# Recognition of a DUF433 domain-containing protein by a nanobody

Target, a DUF433 domain-containing protein from Terriglobia: MASLDWSQCPAVESISGKVSGAWVFRDTRMPVSIVFENLEAGLTVEEVMEEFDVTRDQLNAVLEFVAHSLEAPPPVSTLTGSSPSADARSL

Starting nanobody, numbered sequentially along the chain: QVQLQESGGGLVQPGGSLRLSCSASGSIAYILDMGWYRQALGKQRELVANINLYGTINYIDSVKGRFTISRDNAKNMVYLQMNSLKPEDTAVYFCNAEILYRGRPGGGGDYWGQGTQVTVSS

Predicted complex (target, then binder):
Amino acid sequence: MASLDWSQCPAVESISGKVSGAWVFRDTRMPVSIVFENLEAGLTVEEVMEEFDVTRDQLNAVLEFVAHSLEAPPPVSTLTGSSPSADARSL
Amino acid sequence: QVQLQESGGGLVQPGGSLRLSCSASGSIAYILDMGWYRQALGKQRELVANINLYGTINYIDSVKGRFTISRDNAKNMVYLQMNSLKPEDTAVYFCNAEILYRGRPGGGGDYWGQGTQVTVSS
């Protein structure tokens, strides 16, 4: 399964002594997944920020990281000789 | 307020088994980590096992293969199944949880139970 390399996101960290290494917002003990879970469940951004003490900058940094991860096409694993022009578009 | 309550301690012969339970009650949004510590007479409290909200488990080496931790998120419970008990396992066992509670920005912290005595007599 393809997964994001969260070590590249400056707004998060994984430390063995914090929630057993879960990905949390940097300088907090707040798992990033909780924010996404509650947005999916229908809380507004403002409600999540207040309930879980997450700043807009923290959330925006995570969203920016995710957006950047989707700008490149999937890694090239196709057969040799694929047309370069077929892979050159960015979205 | 959040409260933790242990049960299941007692006296058992070497080689026996006990199952500890810990319930968390109160205004709980998430339990980030739950686990068991123990303190033998005259010694420092030591971690025994813990389990985070995603199911990542840690054990100290001396209990691996003999103890099993599990949690029931729906009931806010954590369990410690202790098999093949040895006199060295004699201690007060404390439930510990890191909890987020609803309605307070940045709210939460570590909570401890009162402890339950486990005695393995030979």

All structures and effects described here were computed from models of the binding interface, and none was measured.

## The CDR3 edge and the CDR1 contacts

The first mutant carried G to D at position 106, and its predicted association with the target was disfavored relative to the starting design, which served as the reference. This CDR3 glycine had only grazed the target's D53, and the aspartate found no stable partner. A negative charge near an acidic residue may have been unwelcome, or the loop may have needed glycine's flexibility.

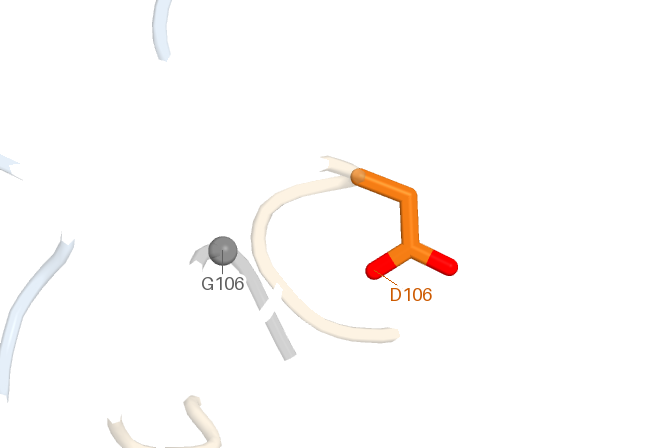
G to D at position 106, with the old binder overlaid on the new pose and no target residue near enough to draw; close-ups show the old side chain in gray, the new in orange and target residues in blue. Dashes in these pictures mark polar contacts in a single prediction; a bond that most other predictions lack is treated as absent in the text.

Set against the reference, the mutant with Y to D at position 30 showed inferior predicted binding. The CDR1 tyrosine had rested against the target's helical residues I34 and F52 and hydrogen bonded to its E37 and N38. Aspartate, short and charged, kept none of these contacts. The binder's R102 gained contact with target F52, while its L53 lost target P31. The site appeared to suit a ring with a polar tip.

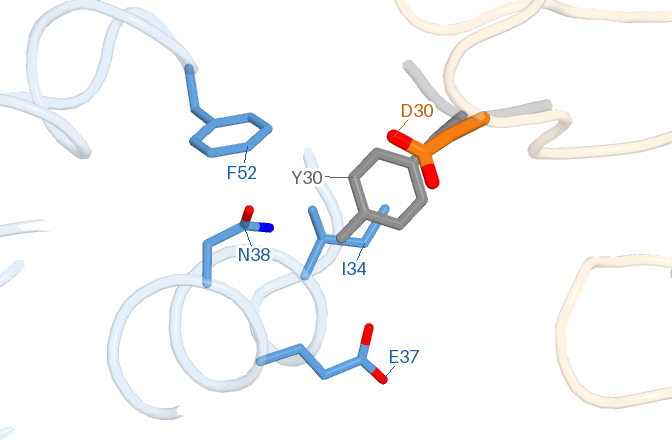
Y to D at position 30, with target I34, E37, N38 and F52.

Under L to G at position 32, also in CDR1, predicted affinity fell sharply. Leucine had lain against V19 and P31 in the target's loops, and without it no reliable complex could be modelled. Removing the side chain probably left this nonpolar patch uncovered.

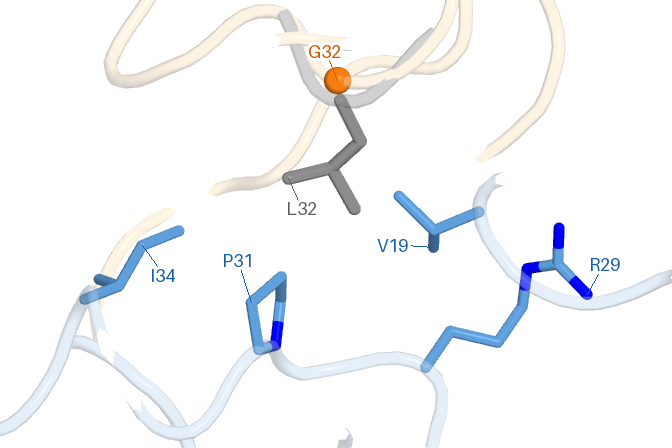
L to G at position 32, overlaid on the earlier design's pose, with target V19, R29, P31 and I34.

## CDR1 and CDR2 along the target's loops

For Y to R at position 54, the computed result was much poorer binding. This CDR2 tyrosine had covered the target's A22 and S33 and formed a hydrogen bond with the serine. The arginine mutant had no dependable binding geometry. A flexible, charged chain was presumably a poor substitute for a flat ring against such small residues.

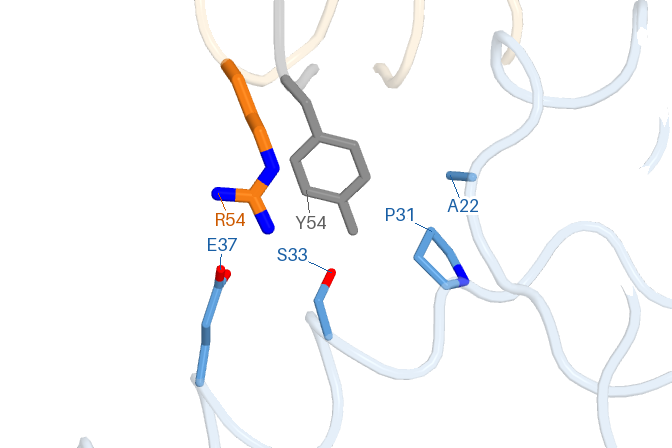
Y to R at position 54, with target A22, P31, S33 and E37.

The mutation L to I at position 32 marked a steep decline from the reference in predicted affinity. Isoleucine kept the contact with target P31 but lost the one with V19. Because the two side chains are isomers, differing in where they branch, the result suggested that shape mattered here as well as hydrophobicity.

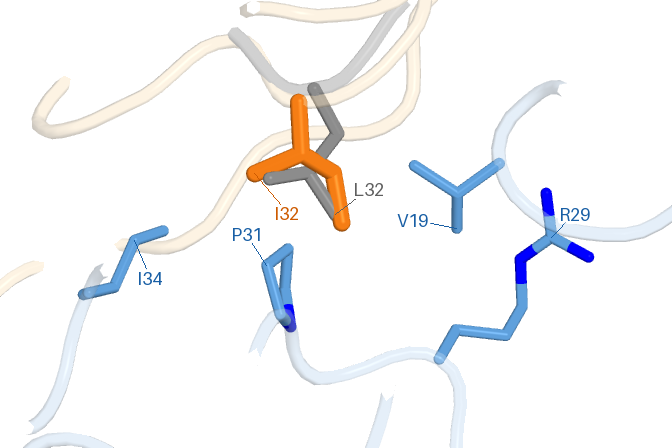
L to I at position 32, with target V19, R29, P31 and I34.

When L to H at position 32 was introduced, the prediction was severely impaired binding. No credible pose emerged with the polar ring in place of leucine. Taken with glycine and isoleucine, this pointed to a close fit between leucine and the target's V19 and P31.

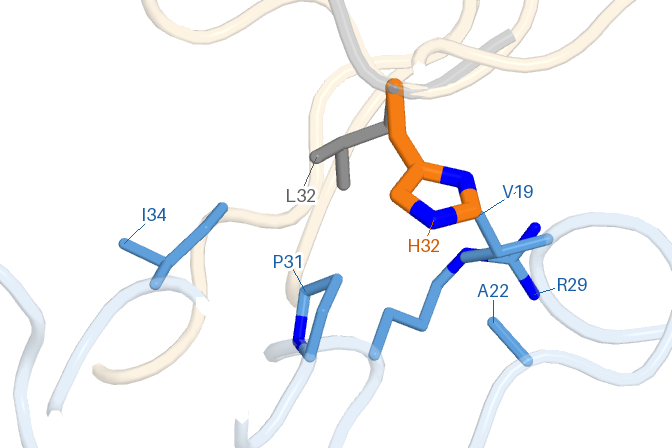
L to H at position 32, overlaid on the earlier design's pose, with target V19, A22, R29, P31 and I34.

With N to Q at position 50, in CDR2, predicted association was on par with the reference. Both amides merely brushed the target's S20, so the extra length seemed to matter little. Nearby, the binder's D33 gained contact with target V19 and its L53 lost target P31. The mutation was not retained.

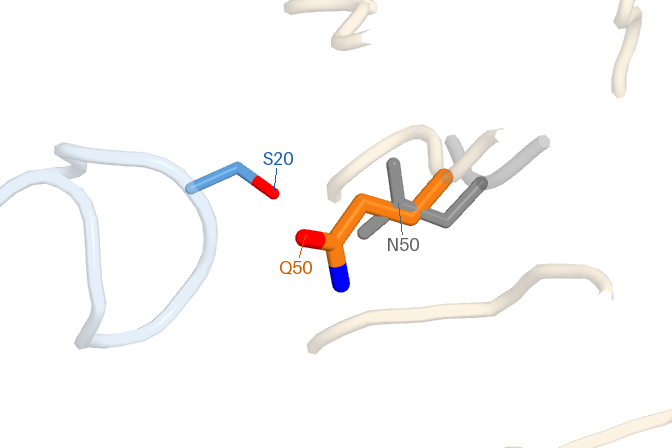
N to Q at position 50, with target S20.

Compared with the reference, the mutant with D to V at position 33 showed superior predicted binding. The CDR1 aspartate had hydrogen bonded to the target's S20, whereas valine settled against its V19. The binder's L53 lost contact with target P31. Burying a carboxylate costs favorable interactions with water, so a nonpolar contact beside the binder's L32 was plausibly worth more than the hydrogen bond it replaced. This mutant became the reference, and V33 was carried forward.

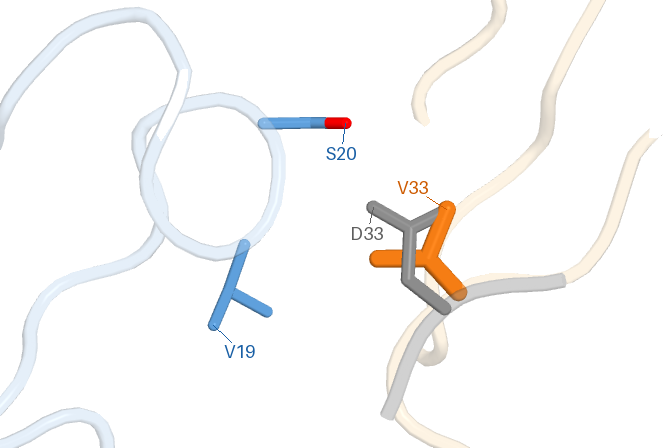
D to V at position 33, with target V19 and S20.

Modelled affinity dropped steeply under N to W at position 52. The CDR2 asparagine had hydrogen bonded to the backbone of target V19 and nestled against target S20. With tryptophan, no trustworthy complex was obtained. The large ring probably could not fit where a small amide had approached the main chain.

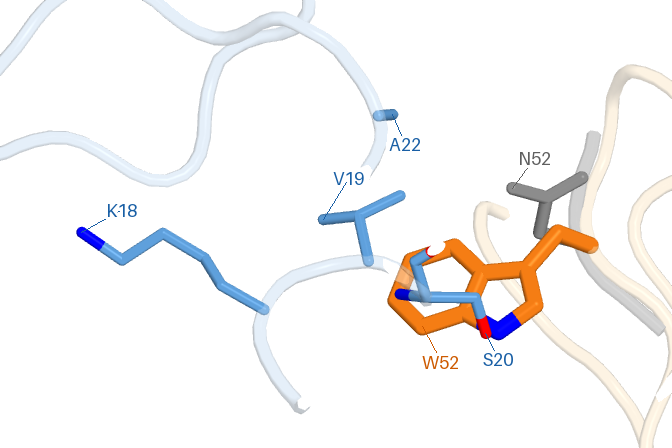
N to W at position 52, overlaid on the earlier design's pose, with target K18, V19, S20 and A22.

The outcome for N to D at position 52 was far poorer predicted binding, again without a reliable pose. Aspartate is nearly the size of asparagine, so bulk alone could not account for this position's sensitivity. It adds a charge and lacks the amide's hydrogen bond donor, which may have been what engaged the backbone of target V19.

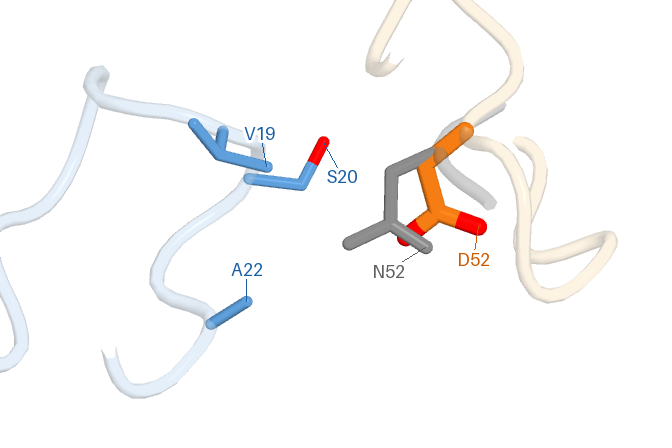
N to D at position 52, with target V19, S20 and A22.

## CDR3 and the neighboring CDR2 surface

For Y to D at position 101, computed affinity showed no real departure from the reference. The CDR3 tyrosine had made only glancing contact with the target's E51, and aspartate made no lasting contact. A backbone hydrogen bond between binder G103 and target E51 also disappeared, at no evident cost. The ring seemed dispensable, and the mutation was not kept.

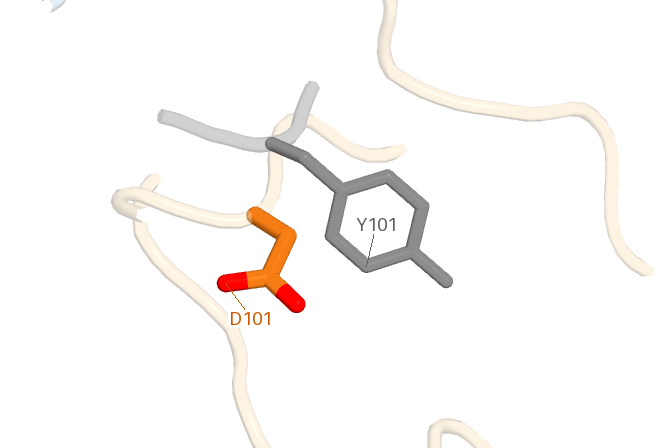
Y to D at position 101, with no target residue near enough to draw.

Introducing Y to I at position 54 impaired predicted binding. Isoleucine only skimmed the target's S33, giving up tyrosine's hydrogen bond there and its contact with target A22, although the binder's L53 regained target P31. The penalty was smaller than with arginine, suggesting that a nonpolar group was less disruptive than a charged one but still could not replace the ring and hydroxyl.

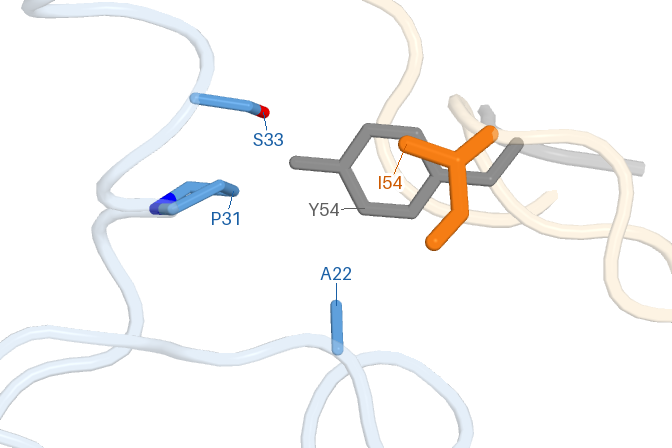
Y to I at position 54, with target A22, P31 and S33.

For the binder carrying E to R at position 98, predicted association was strongly disfavored. This CDR3 glutamate had lain against the target's R29 and formed a salt bridge with it. The mutant yielded no convincing complex, most likely because reversing the charge turned an attraction into a repulsion between arginines.

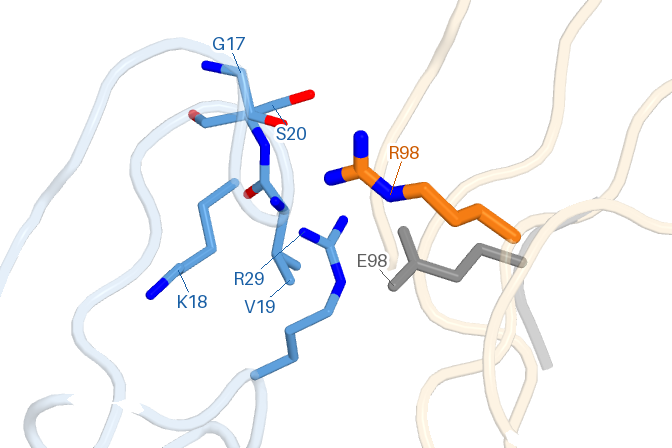
E to R at position 98, overlaid on the earlier design's pose, with target G17, K18, V19, S20 and R29.

Beside the reference, the mutant with L to Q at position 53 was far inferior in modelled binding. The CDR2 leucine had pressed against the target's helical I34, and glutamine gave no dependable pose. Although the leucine's contact with target P31 had proved expendable, a nonpolar partner for I34 appeared to be important.

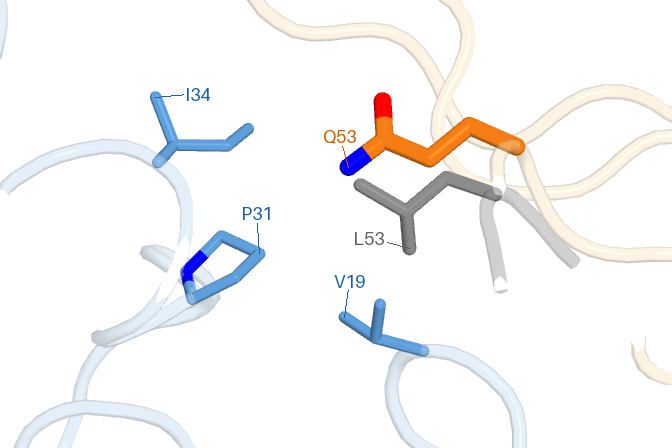
L to Q at position 53, with target V19, P31 and I34.

Under N to Q at position 52, predicted affinity went down sharply, and no reliable pose was found. Glutamine preserved the amide but extended it by a methylene group. Together with tryptophan and aspartate, it implied that the backbone of target V19 called for both the chemistry and the short reach of asparagine.

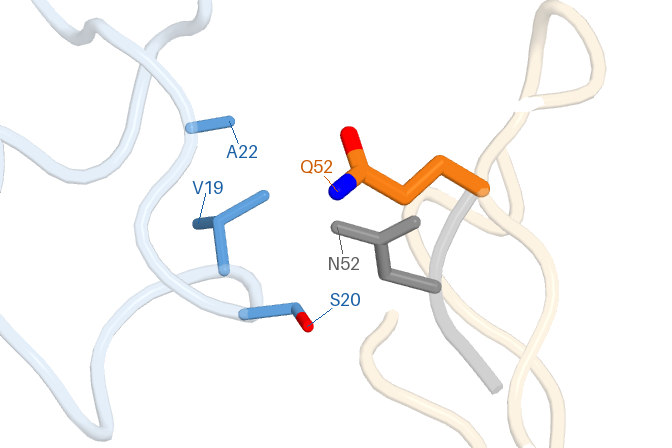
N to Q at position 52, with target V19, S20 and A22.

## The CDR3 loop and the target's helical face

The computed result of G to H at position 107 was poorer binding. Glycine had lightly touched the target's M30, while histidine formed no persistent contact, and the backbone hydrogen bond from binder G103 to target E51 was lost. That bond had also vanished without penalty in the D101 mutant, so its loss was not a full explanation. The added side chain may have altered the loop's shape.

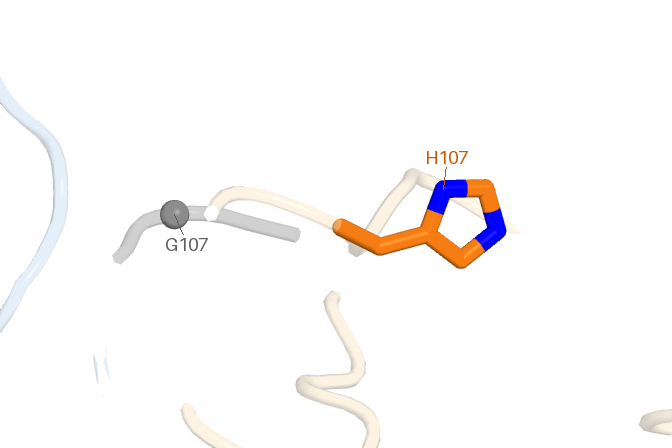
G to H at position 107, with the old binder overlaid on the new pose and no target residue near enough to draw.

With G to L at position 103, predicted affinity declined from the reference. The glycine's backbone hydrogen bond to target E51 gave way to a marginal contact, and the binder's L100 lost its hold on target F52. Glycine permits backbone angles that are difficult for leucine, and may have let CDR3 lie close against this helix.

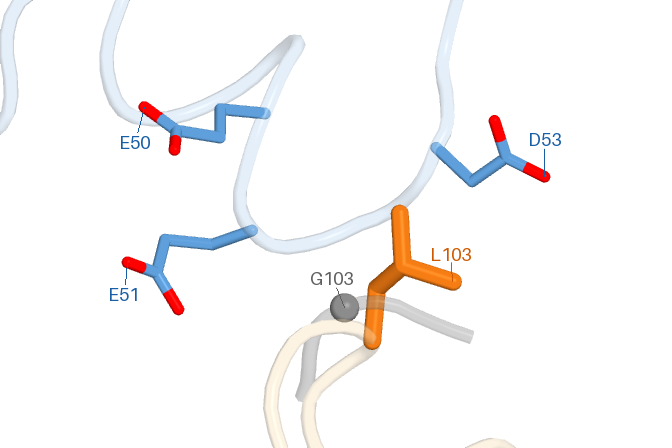
G to L at position 103, with target E50, E51 and D53.

When Y to F at position 101 was introduced, predicted binding improved. Phenylalanine, like tyrosine, made only slight contact with target E51, but the binder's neighboring R102 gained a hydrogen bond to target N38. Since aspartate here had been neutral, the benefit was probably indirect, perhaps a small repositioning of the loop. The contacts did not show how removing the hydroxyl would cause this. The mutant became the reference.

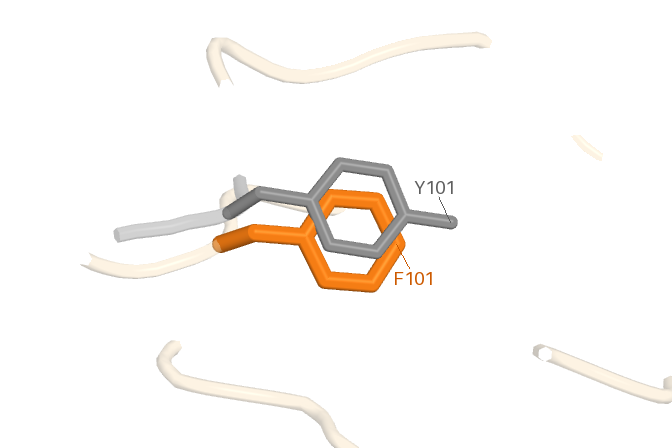
Y to F at position 101, with no target residue near enough to draw.

For the binder carrying L to N at position 100, predicted association was heavily disfavored relative to the reference. Leucine had bridged the target's M30 and F52, and the asparagine mutant could not be placed with confidence. A shorter, polar side chain was presumably ill suited to these hydrophobic partners.

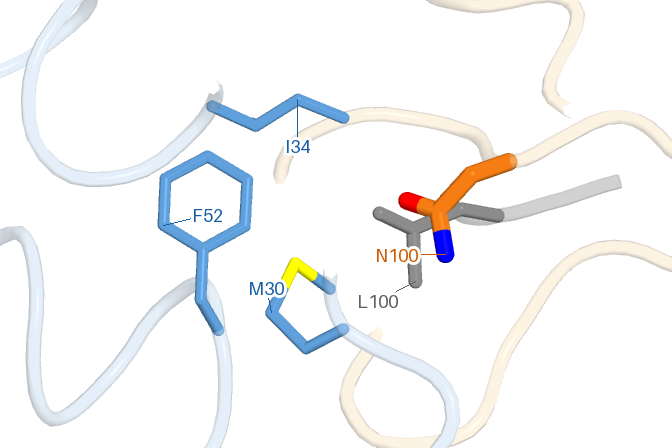
L to N at position 100, with target M30, I34 and F52.

## The interface as a whole

The best design combined D to V at position 33 with Y to F at position 101. It was predicted to bind better than the starting nanobody, with moderate confidence in the modelled interface.

Final sequence: QVQLQESGGGLVQPGGSLRLSCSASGSIAYILVMGWYRQALGKQRELVANINLYGTINYIDSVKGRFTISRDNAKNMVYLQMNSLKPEDTAVYFCNAEILFRGRPGGGGDYWGQGTQVTVSS

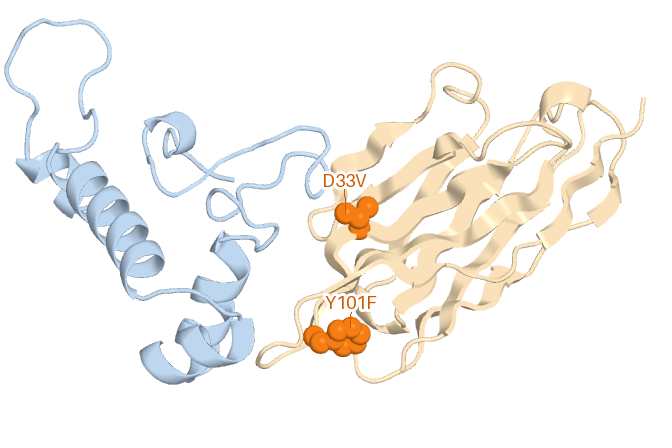
The final complex, with the target in pale blue, the binder in pale orange and the side chains that differ from the start as orange spheres.

The predictions favored closely fitted nonpolar side chains on the binder: L32 against target V19 and P31, V33 against V19, L53 against I34, and L100 against M30 and F52. They also favored tyrosines that combined surface contact with hydrogen bonding, with binder Y30 at target I34, E37, N38 and F52, and binder Y54 at target A22 and S33. The most exacting polar requirements were a short amide at binder position 52 for the backbone of target V19, and an acidic residue at position 98 for target R29.

In CDR3, the models preferred phenylalanine at position 101 and glycine at 103, 106 and 107. Binder R102 contacted target N38, E51 and F52, and binder R104 formed a salt bridge with target E50, though neither arginine was tested by mutation. The predictions argued against polar replacements for the contacting leucines, loss of either interface tyrosine, a positive charge facing target R29, and side chains added at those CDR3 glycines. Even conservative changes were strongly disfavored at binder positions 32 and 52.